# A minibinder for a Pseudomonas DUF3077 protein

The target is a DUF3077 domain-containing protein from an unclassified Pseudomonas.

Target sequence: MTDTPLFTIHPDVTQEQALNYASDLVRCLITLTHESCDSDLQTSRALNCSALHLATMTKAFVDHSVERR

Starting binder: SERLRREFYEGLKEERLPALEEFGKISPFARSALEALKAAKTPRQIGVALEAAALTAKIEPPEDSEIFREILGGRGDLSPDELERSFEEEARR

Predicted complex (target, then binder):
Amino acid sequence: MTDTPLFTIHPDVTQEQALNYASDLVRCLITLTHESCDSDLQTSRALNCSALHLATMTKAFVDHSVERR
Amino acid sequence: SERLRREFYEGLKEERLPALEEFGKISPFARSALEALKAAKTPRQIGVALEAAALTAKIEPPEDSEIFREILGGRGDLSPDELERSFEEEARR
């Protein structure tokens, strides 16, 4: 698939829940990208692909949190 | 030992792979975690790929609860550090 998949967050997710999800995702992202830097090209590309998807989810949760009151 | 560590992580990968294959058929986010797991060559790479899969499952749960449980391994997602501690406890004898 050539495009990043559409990802939406249920409206009932609270600001606190969104930040908690984002925090967990960023923790995973830090490790994914660290391992990617030290891997061969094939492995690095696979790790980066997963990292891209986790980053997409992270941004969505952060945006959700910013929009909530 | 290093052999025990590799056996632990390879065993965990083998245990979770079938459910992640099924989840990857319906979620592109799960598919990327699956490909990361398949490409993983070190215990830490296996661990982080499994964490990515677990987080994806928690955020967008598969409808099939059996797939969901298999991906999480019954105790929820574990970070690479937590997984390493689990290995160390098992190896302690």

Every structure and outcome here is a model's prediction, with nothing measured in a lab.

## Helices 2 and 3 and their surroundings

The first candidate changes binder Ile59 to Phe in helix 3 and Pro80 to Ala in helix 5. It ranks about level with the start, which remains the running best. Like isoleucine, phenylalanine meets the target's Phe7, Tyr21, Leu25, Met57 and Phe61, so this hydrophobic patch seems to accept a ring. Ala80 gives up a faint contact with target Thr31, and binder Arg44 loses its salt bridge to target Glu35.

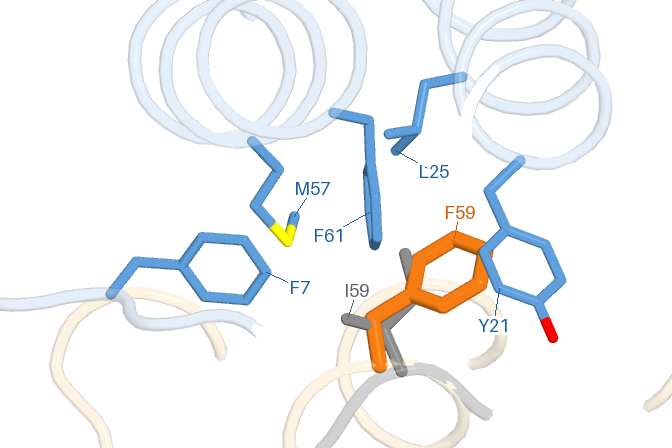
Ile59 to Phe, with the old side chain gray, the new orange, and target Phe7, Tyr21, Leu25, Met57 and Phe61 blue. Here and below, any dashes link polar atoms that lie close in one sampled model; the text follows the consensus of the predictions, so the two can differ.

Next come Thr56 to Val in helix 3 and Ser79 to Thr in a binder loop. This candidate ranks higher and becomes the running best. Valine swaps a hydroxyl for a methyl but still only grazes target Leu54 and Met57. Thr79 rests against target Arg27, which serine hardly reached. Either added methyl could be helping.

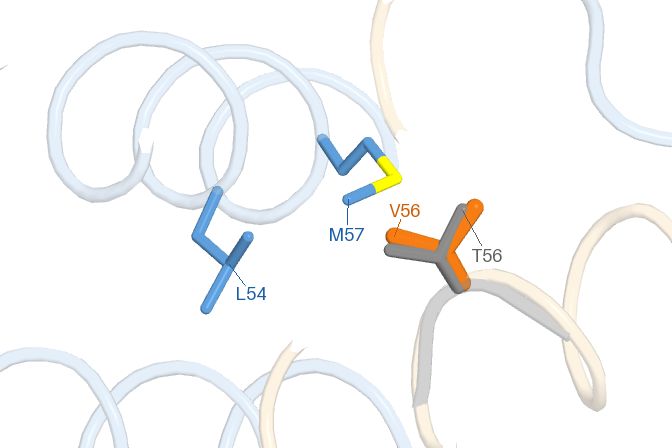
Binder Thr56 to Val, near target Leu54 and Met57.

Changing Phe29 to Pro and Ala39 to Arg, both in helix 2, leaves predicted binding about the same, and neither is kept. Proline retains target His53 and Met57 but loses Pro5, Phe7 and Thr56. Arg39 trades a backbone hydrogen bond to target Thr43 for a hydrogen bond to Gln42 and packing against Gln42, Thr43 and Ala46. The gains may offset the losses.

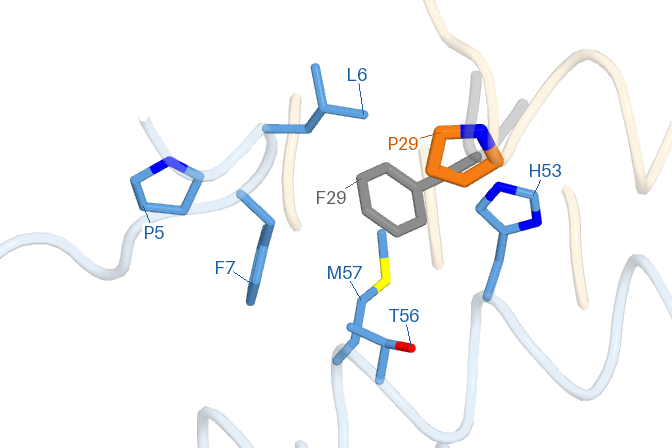
Phe29 to Pro, with target Pro5, Phe7, His53, Thr56 and Met57.

Val48 to Gly with Ile59 to Glu, both in helix 3, is a large predicted loss. Glycine removes most of valine's packing against target Thr31 and Leu32, and may loosen the helix. Glu59 loses target Leu25 and brings a charge into the hydrophobic patch, which is probably costly.

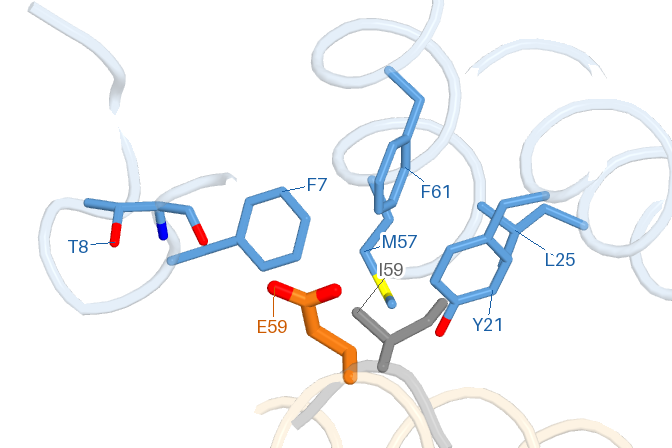
Ile59 to Glu, with target Phe7, Tyr21, Leu25, Met57 and Phe61.

With Gly47 to Ala in helix 3 and Ile67 to Leu in helix 4, the design is more likely to bind, by the model, and both replacements join the running best. Neither position has a lasting target contact before or after, so contacts do not explain the gain. Both new residues favor helices more than the old ones and may steady the fold.

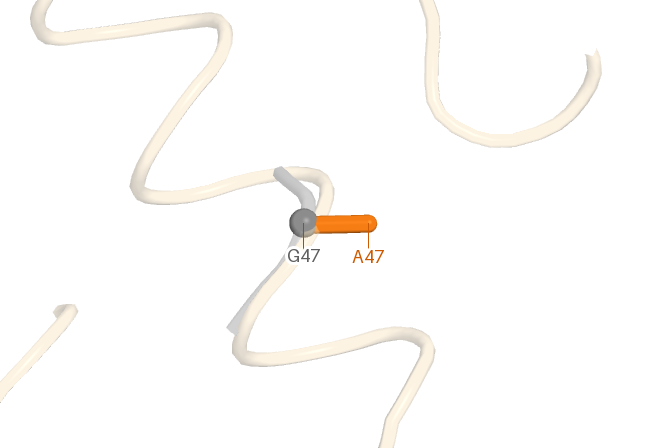
Gly47 to Ala, with no target residue close enough to draw.

## Helix 3, the following loop and neighboring helix 2

Glu51 to Arg in helix 3, paired with Glu60 to Pro in the following loop, ranks far below the running best. Arg51 still touches target Cys28 but loses the salt bridge to target Arg27, setting like charges near each other. Pro60 gives up the contact with target Phe7.

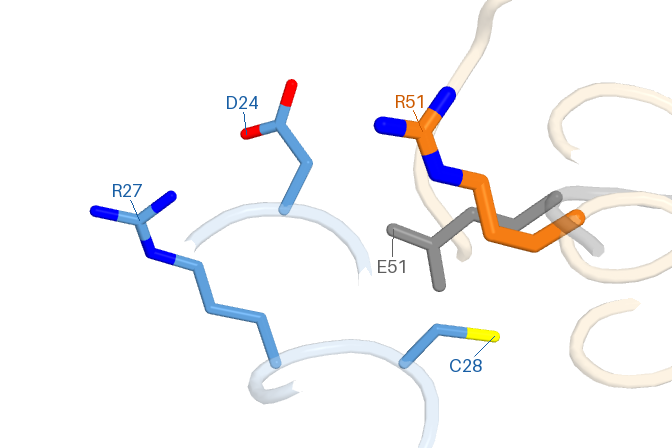
Glu51 to Arg, with target Asp24, Arg27 and Cys28.

Ser32 to Asn in helix 2 and Ile59 to Lys are together predicted to impair binding greatly. Asparagine preserves the hydrogen bond to target His53 but loses target Ser50. Lysine loses target Phe7 and Leu25. Alongside the glutamate result, this suggests that the patch dislikes either charge, although neither is tested alone.

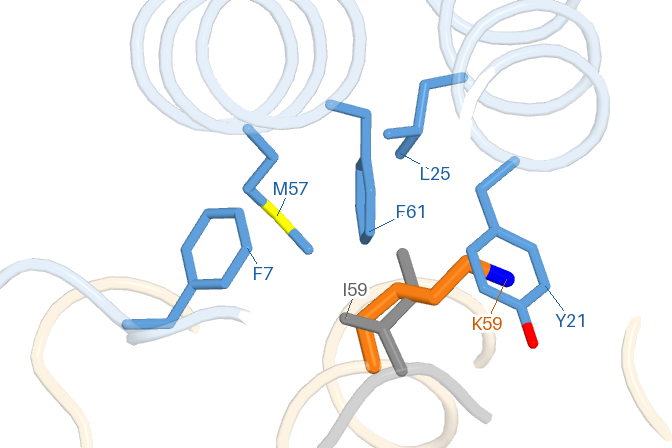
Ile59 to Lys, with target Phe7, Tyr21, Leu25, Met57 and Phe61.

Glu51 to Arg returns, now with Glu60 to Lys, and the candidate ranks lower. The bridge to target Arg27 again disappears, while Lys60 stays against target Phe7. The drop is smaller than with Pro60, perhaps because lysine preserves that contact and the loop's flexibility.

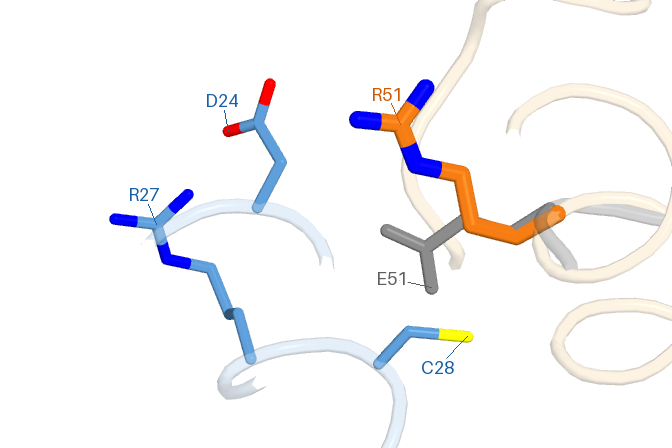
Glu51 to Arg, beside target Asp24, Arg27 and Cys28.

Ala39 to Pro in helix 2 with Glu60 to Arg gives a large predicted loss. Arg60 still meets target Phe7, but Pro39 loses the backbone hydrogen bond to target Thr43. The binder shifts, breaking the links from its Ser32 and Arg44 to the polar groups of target His53 and Glu35. Proline may be distorting the helix.

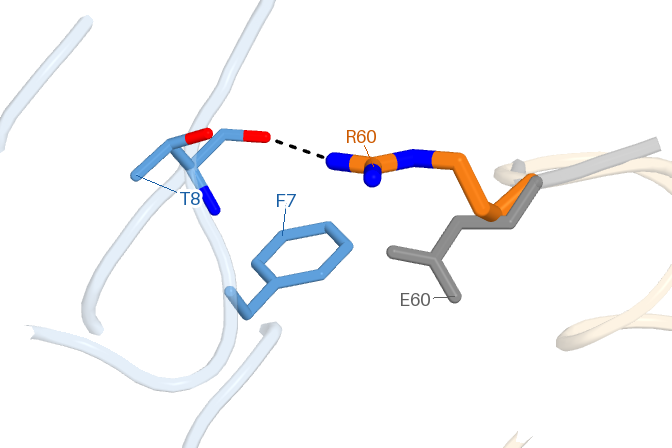
Glu60 to Arg, with target Phe7 and Thr8.

## The packing faces of the helices

Changing Ala36 to Arg in helix 2 and Pro80 to Val makes the design far less likely to bind, by the model. The binder cannot be placed reliably, so its new contacts are unknown. Ala36 sits against target Leu47, where a long, charged side chain may not fit, whereas Pro80 only brushes target Thr31.

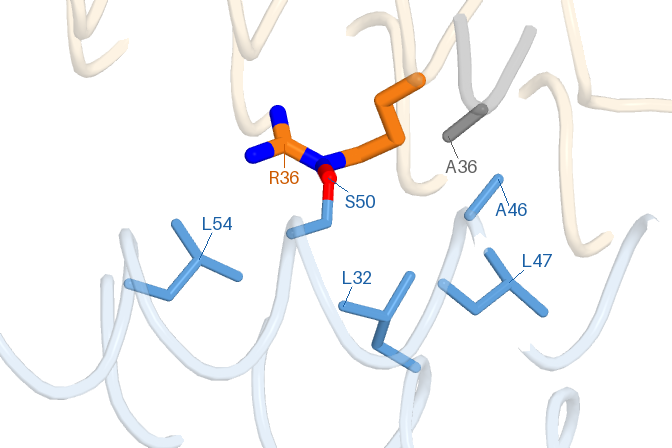
Ala36 to Arg, with target Leu32, Ala46, Leu47, Ser50 and Leu54.

Glu51 to Tyr with Ile59 to Leu is predicted to impair binding. Tyrosine keeps target Cys28 but has no charge to pair with target Arg27. Leucine stays on the hydrophobic patch, yet its different branching misses target Phe7. Either loss could matter.

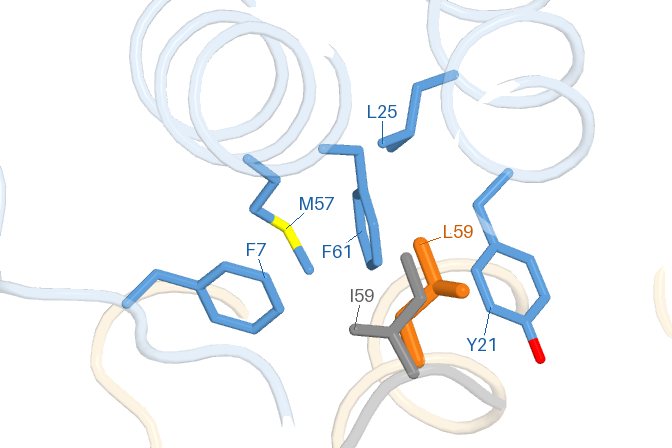
Ile59 to Leu, with target Phe7, Tyr21, Leu25, Met57 and Phe61.

A candidate with Phe29 to Met in helix 2 and Leu55 to Phe in helix 3 ranks far lower. Methionine covers less of the target than the ring did, losing its Pro5 and Thr56. Phe55 keeps leucine's partners, target Asp24, Leu25 and Cys28, but its bulk may disturb its neighbors: binder Ile59 no longer meets target Tyr21.

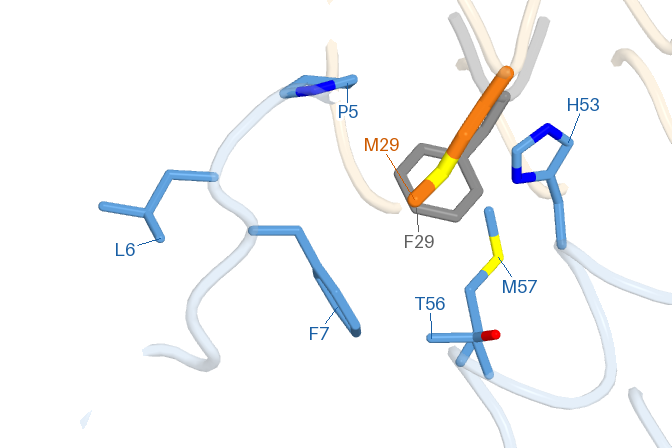
Phe29 to Met, with target Pro5, Phe7, His53, Thr56 and Met57.

Ala36 to Met with Glu51 to Thr brings a large predicted loss. The binder changes position, and residue 36 leaves target Leu47 for Ser50, His53 and Leu54. Thr51 forfeits the bridge to target Arg27. As with arginine, a long side chain at 36 may not fit the original arrangement.

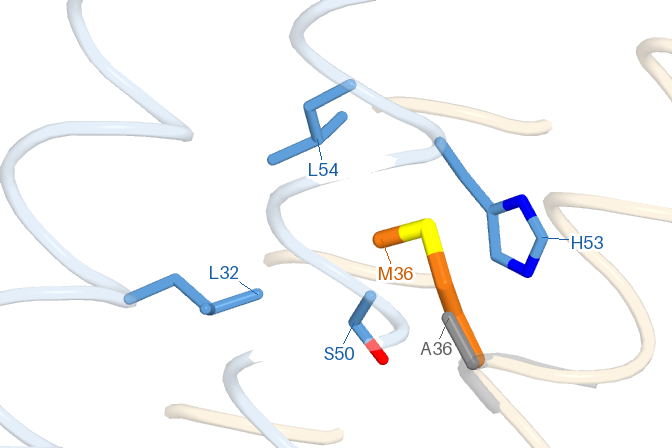
Ala36 to Met, with the old binder laid onto the new pose, near target Leu32, Ser50, His53 and Leu54.

## Around the target's acidic residues

Ser32 to Asn, combined with Lys41 to Tyr in the loop before helix 3, ranks far lower. No dependable placement emerges. Tyrosine cannot reproduce lysine's salt bridge to target Asp40, but asparagine, replacing a small residue beside target His53, also appears in an earlier large loss. The cause remains unresolved.

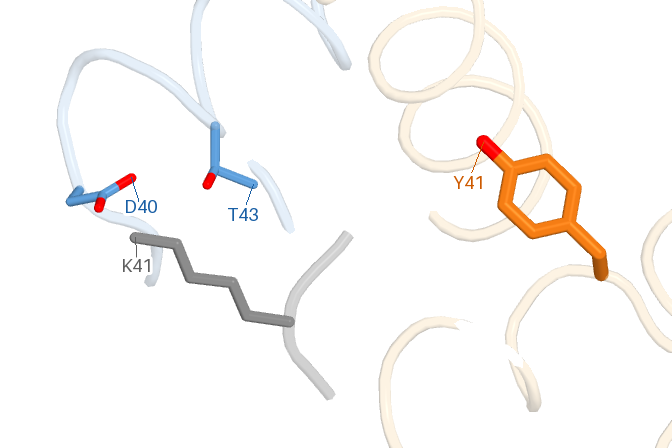
Lys41 to Tyr, laid onto the earlier design's pose, with target Asp40 and Thr43.

Arg44 to Met and Lys58 to Arg, both in helix 3, make little predicted difference, so the running best stands. Methionine loses the salt bridge to target Glu35 but still lies against it and target Thr31. Where Lys58 only skims target Tyr21, Arg58 forms a bridge to target Asp24, which may compensate.

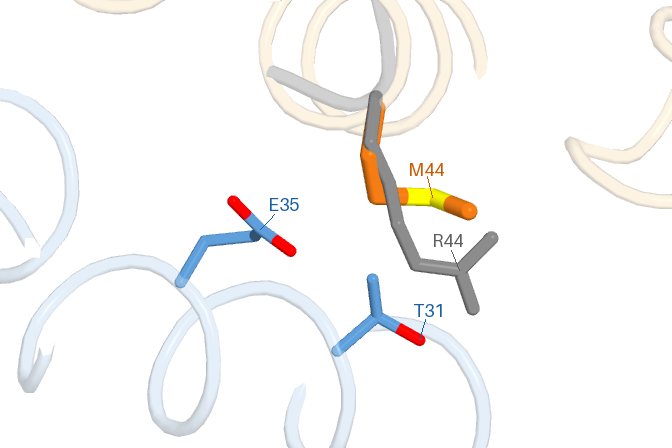
Arg44 to Met, with target Thr31 and Glu35.

Ala36 to Arg with Arg44 to Phe is predicted to impair binding severely. The model finds no reliable arrangement from which to read contacts. Phenylalanine cannot form a salt bridge with target Glu35, but both candidates carrying Arg36 end this way, which suggests crowding near target Leu47.

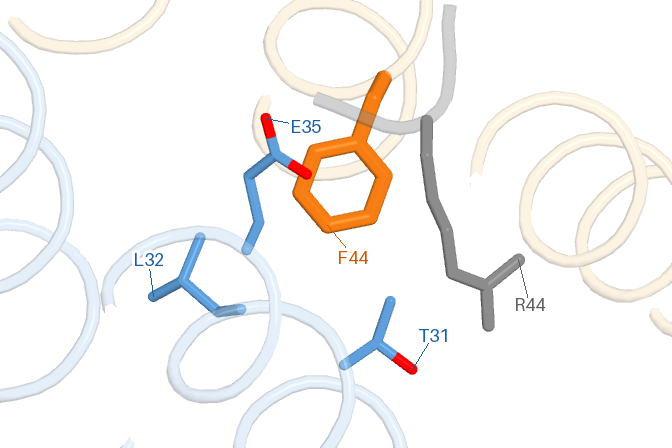
Arg44 to Phe, with target Thr31, Leu32 and Glu35.

## The whole interface

The overall best carries Gly47 to Ala, Thr56 to Val, Ile67 to Leu and Ser79 to Thr. It ranks far higher than the start, with a confidently predicted interface.

Final binder: SERLRREFYEGLKEERLPALEEFGKISPFARSALEALKAAKTPRQIAVALEAAALVAKIEPPEDSELFREILGGRGDLTPDELERSFEEEARR

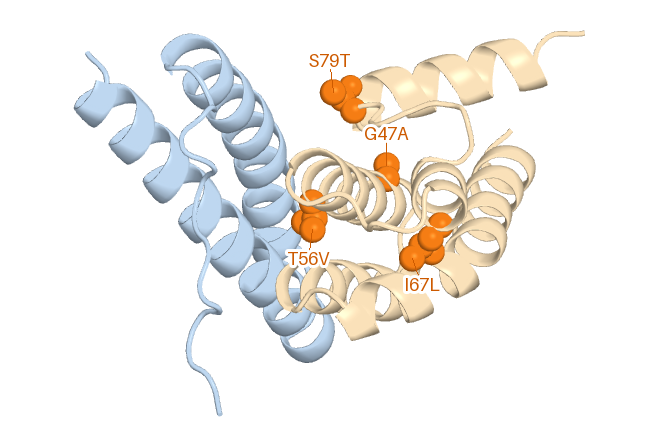
The final complex, with the target pale blue, the binder pale orange and changed side chains as orange spheres.

The predictions favor a hydrophobic binder face. Ile59 covers the patch around target Phe7, Leu25 and Met57, where phenylalanine also appears tolerated. Binder Phe29 reaches target Pro5 and His53, Val48 meets target Leu32, and Leu55 meets target Leu25. Small residues suit binder positions 32 and 36, opposite target His53 and Leu47.

Around this face, the predictions favor complementary polar groups: binder Glu51 for target Arg27, Lys41 for target Asp40, and Arg44 and Gln45 for target Glu35. Binder Phe29 and Arg44 seem replaceable when new contacts form elsewhere.

They disfavor charge at binder position 59, bulk at 36, losing the acid at 51, glycine at 48, and proline at 39 or 60, though each warning rests on paired replacements. The predicted gains come from modest changes at the margins of the interface or away from it, which leave the main contacts in place.